Designing a minibinder against Rickettsia bellii holo-[acyl-carrier-protein] synthase

How do you cover a greasy patch of protein when charged side chains sit right beside it? That is the problem at this site on holo-[acyl-carrier-protein] synthase from Rickettsia bellii, a mostly helical surface where isoleucines and aromatic rings mix with arginine, lysine and glutamate. Burying nonpolar surface generally pays, while stripping water from a charge is costly unless it finds a partner.

The target sequence is: MIIGVGTDIVQIPRIEKIIKLYPEIFPKRILNTEELKKFALLKKESHVTFLAKRFAAKEAISKAFGVGIGRGINFKDITLLNDELGKPIVKIDSLYTQKLPPFNIHLSLSDDYPICVAFVVVEKIIL

The starting binder, 63 residues long, is: SAIDEFLSFLENNPDATEDEKLERIREIEKEADSDPEEIGYLIVLVIVEPREKAIEILREYLQ

Computed backbone of the complex, before any changes:
Amino acid sequence: MIIGVGTDIVQIPRIEKIIKLYPEIFPKRILNTEELKKFALLKKESHVTFLAKRFAAKEAISKAFGVGIGRGINFKDITLLNDELGKPIVKIDSLYTQKLPPFNIHLSLSDDYPICVAFVVVEKIIL
Amino acid sequence: SAIDEFLSFLENNPDATEDEKLERIREIEKEADSDPEEIGYLIVLVIVEPREKAIEILREYLQ
């Protein structure tokens, strides 16, 4: 059973402008420790898209749960990394989601400059 | 605090563009004793909330 859907659209040049102004503060606000380790290993030219995808995904995830970021789900509560095959893996651990019945998060990301789109479906796990 | 200063800016500048809001946050960041966590919070707030909601949120934050 679907318990929520969320989408977010991010203009990549907007993220690029913000990173130029705040090259340390902005990544640290959006990314948790695991994601920052990956970010630090990336080429500088990949930083903008890495951040744009995670900003859009984390906004879409919070919308799918029906809360705004900072209202029970924070950016750092959500981890978006890739497996060995490059497939996105999403993990969320927040005080809000710990109280929910078991769920699956399905994430779709697409970026084609200047747009990044995230689409999220949250479904209840039926046993 | 950075929160007080930015709230005052929003209240006094109803027609500020996103660029003007981000520039104001940069001015606040350059001041001595600015808290990077508050600056990061303000940057995201500018991206995700319209002015009227941002004012409401910041007033609540300060209570």
């Amino acid at each position: 059973m679907i318990i929520g859907v969320g989408t977010d659209i991010v203009q990549i040049p907007r993220i690029e402008k913000i990173i130029k102004l705040y090259p340390e503060i902005f990544p640290k606000r959006i990314l948790n420790t695991e994601e920052l380790k990956k970010f630090a290993l990336l080429k500088k030219e990949s930083h903008v898209t890495f951040l744009a995808k995670r900003f859009a995904a984390k906004e879409a995830i919070s919308k799918a749960f029906g809360v705004g970021i900072g209202r029970g789900i924070n950016f750092k509560d959500i981890t978006l990394l890739n497996d060995e095959l490059g497939k996105p893996i999403v993990k969320i651990d927040s005080l809000y989601t710990q109280k929910l019945p078991p769920f699956n998060i399905h994430l779709s990301l697409s970026d084609d400059y200047p747009i990044c789109v995230a689409f999220v479906v949250v479904e209840k796990i039926i046993l | 605090s950075a929160i007080d200063e930015f709230l005052s800016f929003l209240e006094n500048n109803p027609d500020a563009t996103e660029d003007e809001k981000l520039e104001r946050i940069r001015e606040i960041e350059k001041e001595a004793d600015s808290d990077p966590e508050e600056i990061g919070y303000l940057i995201v707030l500018v991206i995700v909330e319209p002015r009227e909601k941002a004012i409401e949120i910041l007033r609540e934050y300060l209570q």

Every structure and binding outcome here is a computational estimate, and none has been measured. Each candidate is made from the current lead, the best design so far, and compared with it.

The first candidate, Gly40Glu, is predicted to bind far worse. Gly40, in the binder's third helix, only grazes target Ile25 and Arg29, and with glutamate there the binder cannot be placed reliably. An acid near an arginine looks attractive, but glycine has no side chain, and it may be what lets this helix lie close to the target.

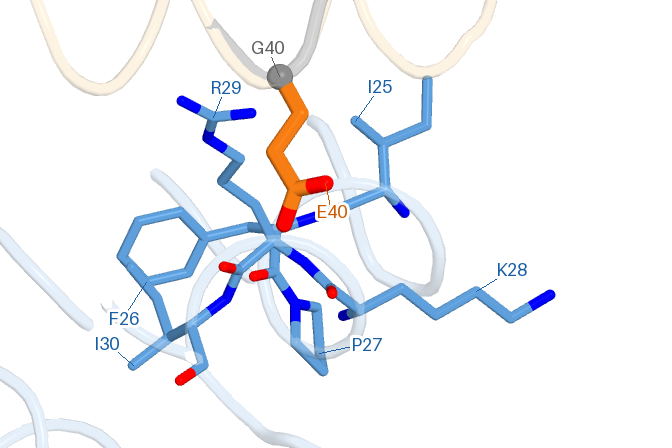
Gly40Glu overlaid on the lead's pose, with the old residue in gray, the new one in orange, and target residues including Ile25, Phe26 and Arg29 in blue. Throughout, dashed lines are the polar contacts of just the one model drawn; a bond that most other predictions lack is treated as absent in the text.

Glu18Trp, Ile25Tyr, Glu37Tyr and Val44Ile together are strongly disfavored by the calculation. In the lead, binder Glu18 on the second helix forms a salt bridge with target Arg14, and Val44 rests against target Phe75, while binder Ile25 and Glu37 are peripheral. No dependable complex emerges. Removing the charge pair or adding bulk could each be responsible.

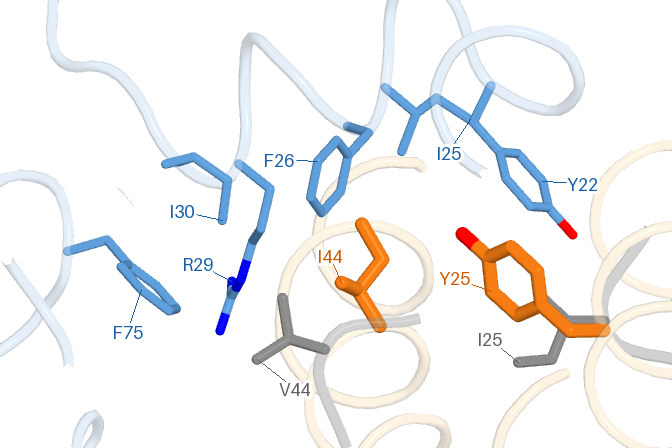
Val44Ile and Ile25Tyr overlaid on the lead's pose, near target Tyr22, Phe26 and Phe75.

With Tyr41Gln and Ile47Thr, predicted binding is reduced. Binder position 41 brushes target Arg29 either way. Ile47, on the third helix, nestles among target Arg14, Ile18, Phe26 and Phe55, whereas threonine keeps just the Phe55 contact and the backbone hydrogen bond to Arg14. A smaller, more polar side chain probably fills this hydrophobic hollow poorly, although contacts also rearrange elsewhere.

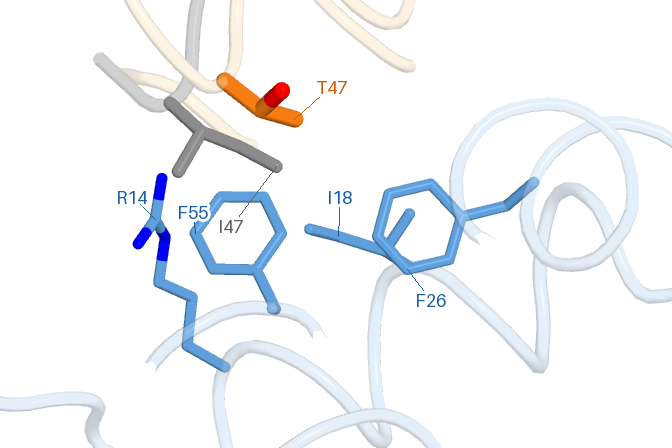
Ile47Thr among target Arg14, Ile18, Phe26 and Phe55.

Glu18Asp leaves predicted binding essentially unchanged, and it is not adopted. The shorter acid keeps the salt bridge to target Arg14 but no longer lies against that residue, while binder Leu22 and Ile43 pick up target Ile18. Either acid seems able to supply the charge.

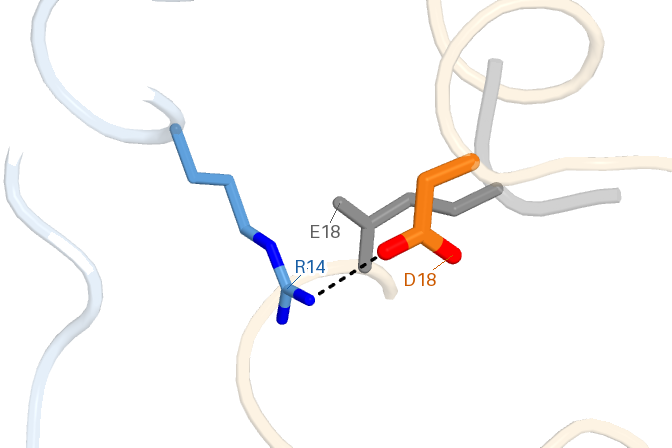
Glu18Asp beside target Arg14.

The candidate carrying Ile25Phe, Glu37Asp, Tyr41Gly and Glu49Tyr is predicted to bind much worse. These binder positions had little or no contact with the target, and the new model is too uncertain to read, so contacts do not explain the loss. One possibility is that glycine at 41, directly after Gly40, destabilizes the helix.

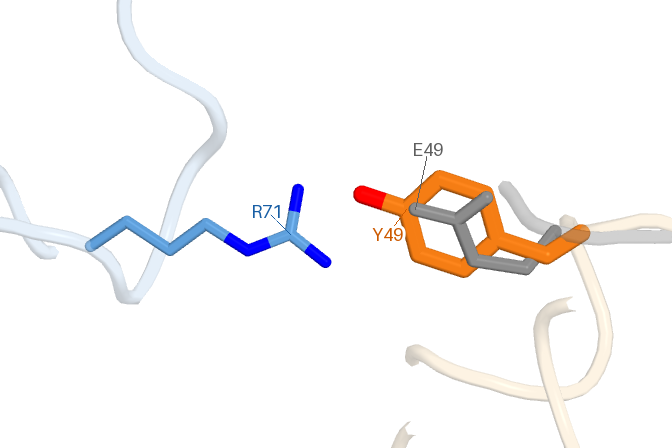
Glu49Tyr overlaid on the lead's pose, with target Arg71.

The calculation disfavors the combination of Glu18Ile, Glu37Lys, Tyr41Met and Ile57Met. Isoleucine at binder position 18 cannot form the salt bridge to target Arg14, and binder Ile47 loses its backbone hydrogen bond to the same arginine. The other substituted positions remain marginal or out of contact. Since aspartate was tolerated at 18, the missing negative charge is the likeliest cause.

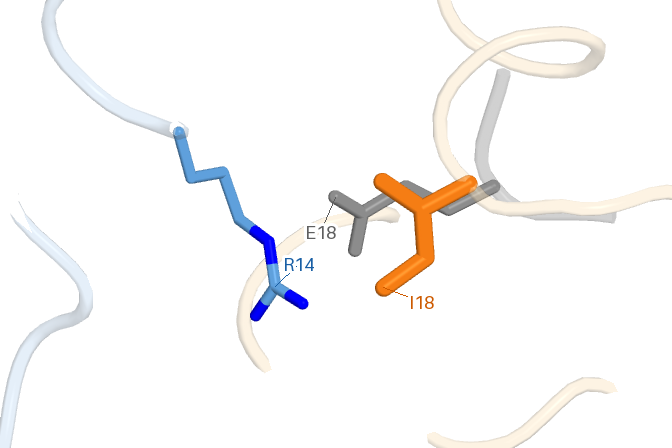
Glu18Ile beside target Arg14.

Glu49Lys makes no appreciable difference to predicted binding, so the starting design remains the current lead. This binder loop position has no lasting contact with the target in either form, which presumably explains why reversing its charge matters so little.

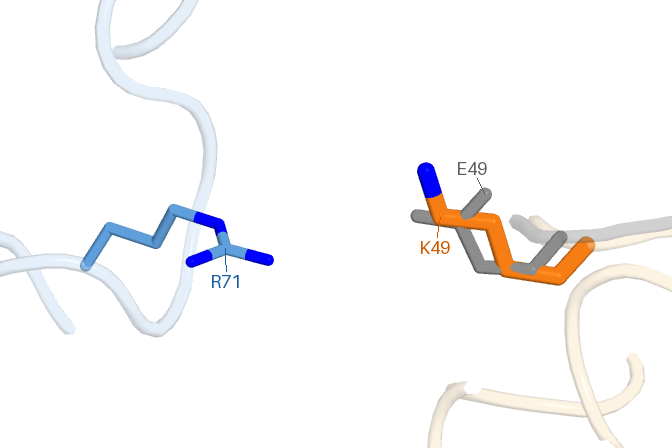
Glu49Lys shown with target Arg71.

Predicted binding falls sharply with Leu22Ile, Ile25Gly, Arg26Phe and Ile47Glu. In the lead, binder Leu22 and Arg26 make backbone hydrogen bonds to target Tyr22, and Arg26 also bonds to the backbone of target Leu21. The candidate has no trustworthy docked arrangement. Putting a carboxylate into the hydrophobic hollow that held Ile47 is an obvious suspect, but the changes to the second helix may contribute.

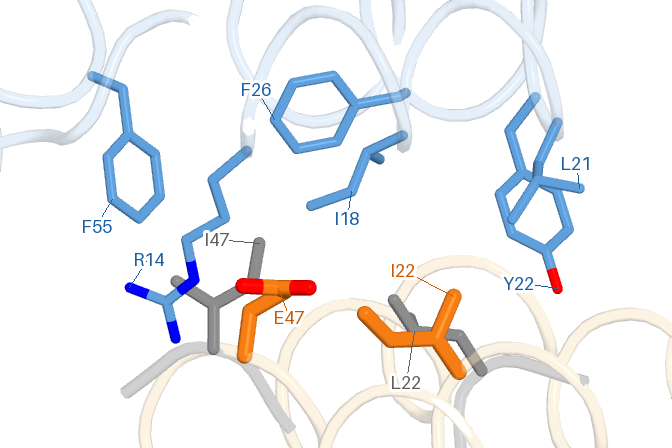
Ile47Glu and Leu22Ile overlaid on the lead's pose, near target Arg14, Ile18, Tyr22, Phe26 and Phe55.

Val48Lys is predicted to bind better and becomes the current lead. Valine, on the binder's third helix, only skimmed target Phe55 and Glu59. Lysine lies against Glu59 and forms a salt bridge with it, although binder Glu29 loses contact with target Tyr22. The gain belongs to this one substitution, probably because a long, flexible cation reaches an acid that valine could not pair with.

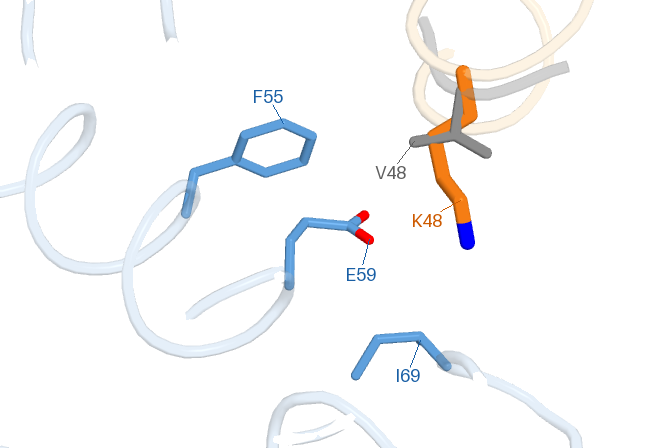
Val48Lys with target Phe55, Glu59 and Ile69.

Gly40Tyr, Tyr41Asp, Ile43Phe and Val44Ile are heavily disfavored as a group. In the lead, binder Ile43 sits against target Tyr22 and Phe26, and Val44 against target Phe75. The calculation finds no convincing placement for the candidate. Positions 40, 43 and 44 all grow on the same helical face, so crowding is a reasonable guess.

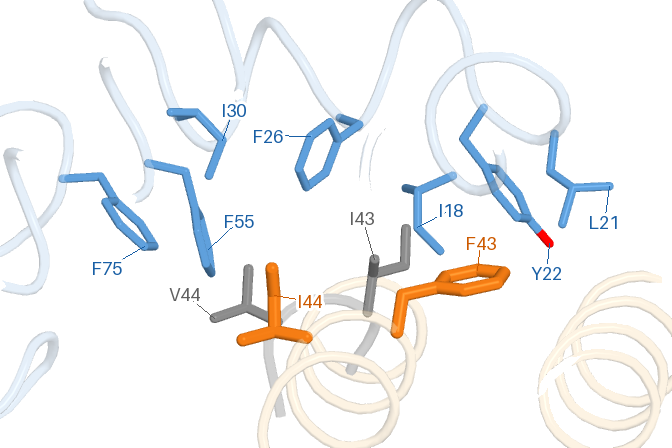
Val44Ile and Ile43Phe near target Ile18, Tyr22, Phe26 and Phe75.

Pairing Ile47Ser with Lys48Leu greatly reduces predicted binding. The bound geometry becomes uncertain, but the chemistry suggests two losses. Serine is too small and polar to replace isoleucine against target Ile18, Phe26 and Phe55, and leucine cannot keep the salt bridge to target Glu59.

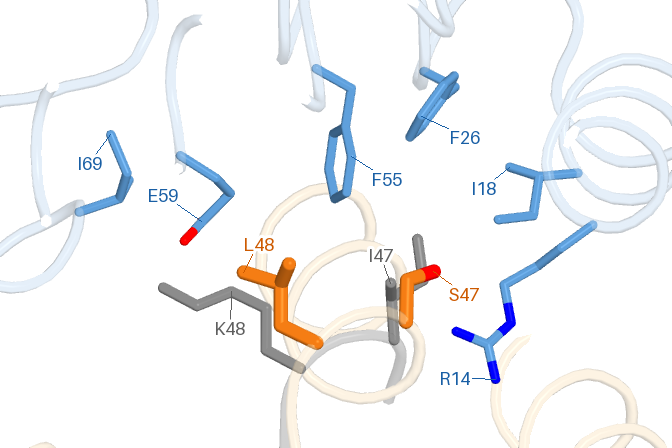
Ile47Ser and Lys48Leu with target Ile18, Phe26, Phe55 and Glu59.

Ile47Leu with Glu49Tyr is favored by the calculation, and both join Lys48 in the current lead. Leucine keeps the contacts of isoleucine, including the backbone hydrogen bond to target Arg14, and also reaches target Ile15. Nearby, binder Glu29 regains target Tyr22 as Ile39 loses it, and Ile43 gains target Ile18. Tyr49 makes no stable contact, so a better fit of leucine is the more plausible explanation, though neither substitution is tested alone.

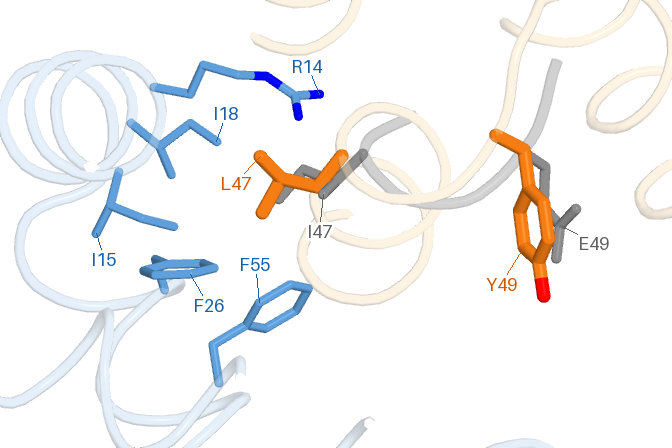
Ile47Leu and Glu49Tyr with target Arg14, Ile15, Ile18, Phe26 and Phe55.

With Ile25Leu, Arg26Ala, Glu29Lys and Arg51His, predicted binding is improved, and all four are carried forward. Alanine at binder position 26 gives up the hydrogen bond to the backbone of target Leu21, but keeps its backbone bond to target Tyr22 and now nestles against that residue. Lys29 touches target Tyr22 and Ile25 as glutamate did, and binder Ile39 recovers Tyr22. Binder Leu25 stays marginal and His51 has no steady contact. Snugger packing around the tyrosine may be the benefit, but no single substitution can be credited.

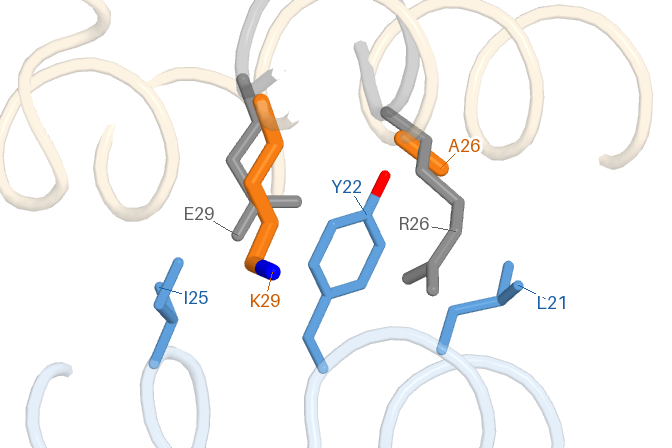
Glu29Lys and Arg26Ala near target Leu21, Tyr22 and Ile25.

A candidate with Glu18Asp, Glu37Asp, Gly40Lys and Ile43Met is predicted to bind far worse. It yields no reliable complex to inspect. Glu18Asp was tolerated alone in the starting design, and binder position 37 is peripheral. Suspicion therefore falls on the long side chain at 40, or on replacing Ile43, which in the lead contacts target Ile18, Tyr22 and Phe26.

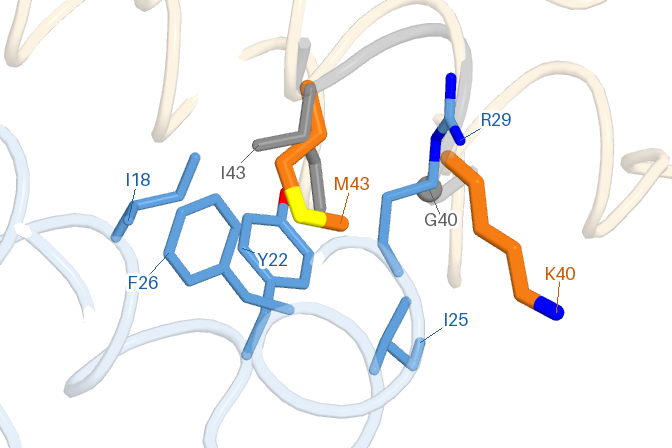
Ile43Met and Gly40Lys with target Ile18, Tyr22, Ile25, Phe26 and Arg29.

The calculation is about neutral on Glu60Lys, which is not kept. The position lies in the binder's fourth helix, and neither side chain engages the target consistently.

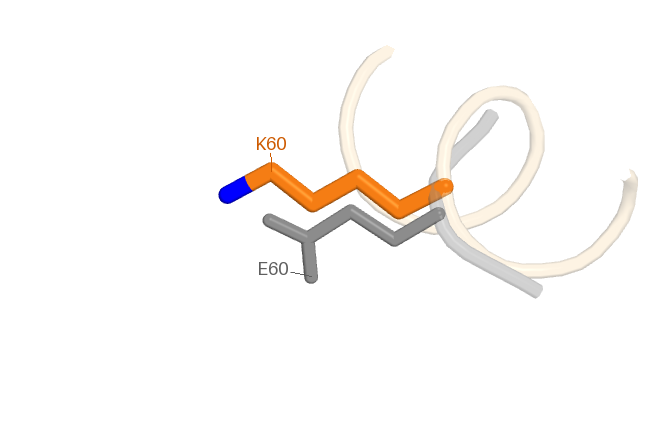
Glu60Lys, with no target residue near enough to be drawn.

Ala26Val, Gly40Asp, Ile43Leu and Lys48Arg together reduce predicted binding by a large margin. The binder shifts, and some new contacts look appealing. Asp40 pairs with target Arg29 and reaches Ile69 and Phe75, while Arg48 bridges to target Asp8 and Glu59 and bonds to the backbone of Ile9. However, Val26 loses the backbone hydrogen bond to target Tyr22, Leu43 retains only target Phe26, binder Lys29 and Ile39 leave Tyr22, and binder Leu22 trades target Ile18 for Tyr22. The added salt bridges apparently cannot repay the disturbed packing.

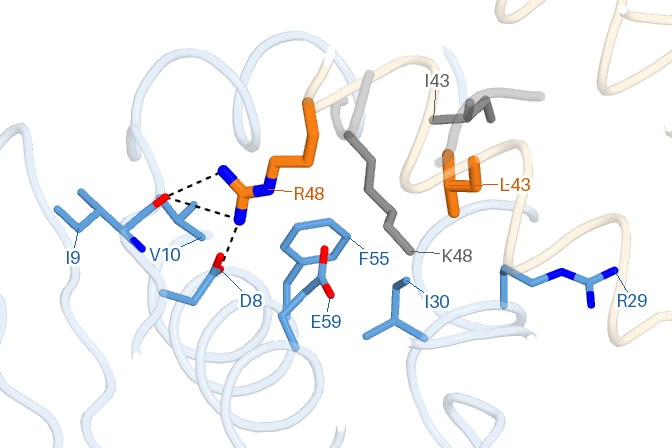
Lys48Arg and Ile43Leu with target residues including Asp8, Ile9, Phe55 and Glu59.

Gly40Glu, now made on the current lead, is strongly disfavored by the calculation. This time the complex can be read. Glutamate presses against target Ile25 and Arg29 without forming a salt bridge, and although binder Asp19 gains packing against target Lys17, binder Ile39 loses both Tyr22 and Ile25 of the target. That supports the inference that a side chain at 40 pries its neighbor off the surface.

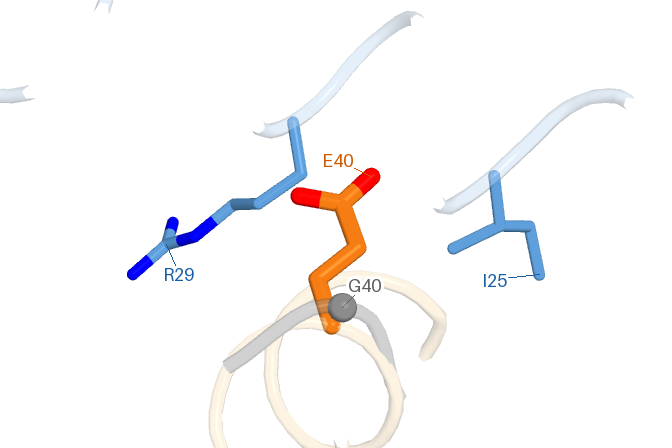
Gly40Glu beside target Ile25 and Arg29.

The best design overall carries Ile25Leu, Arg26Ala, Glu29Lys, Ile47Leu, Val48Lys, Glu49Tyr and Arg51His. It is predicted to bind far better than the start, and its interface is modelled with confidence.

Its sequence is: SAIDEFLSFLENNPDATEDEKLERLAEIKKEADSDPEEIGYLIVLVLKYPHEKAIEILREYLQ

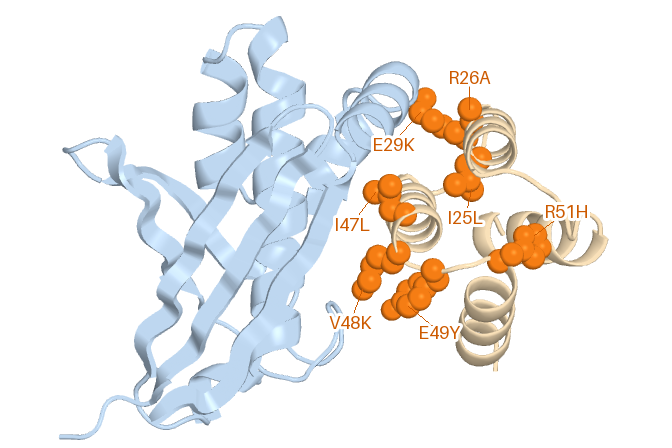
The whole final complex, with the target in pale blue, the binder in pale orange, and side chains that differ from the start as orange spheres.

For this target, the predictions favor a close-fitting hydrophobic center with complementary charges at its edges, supplied by the binder's second and third helices. Binder position 47 wants a sizable aliphatic side chain against target Ile18, Phe26 and Phe55, with leucine in the best design. Binder Leu22, Ala26, Lys29, Ile39 and Ile43 surround target Tyr22, while Pro36 meets target Ile25 and Val44 covers target Phe75. At the edges, the favored arrangement has an acid at 18 for target Arg14 and lysine at 48 for target Glu59. Binder Asp19 also pairs with target Lys17, though it is never varied.

The predictions argue for keeping glycine at 40, since every candidate that replaces it fares far worse, although only glutamate is tried alone. On the evidence of combined substitutions, they also argue against polar or charged residues at 47, removing the acid at 18, and replacing Ile43. Extra salt bridges appear worthwhile only when the hydrophobic center stays in place.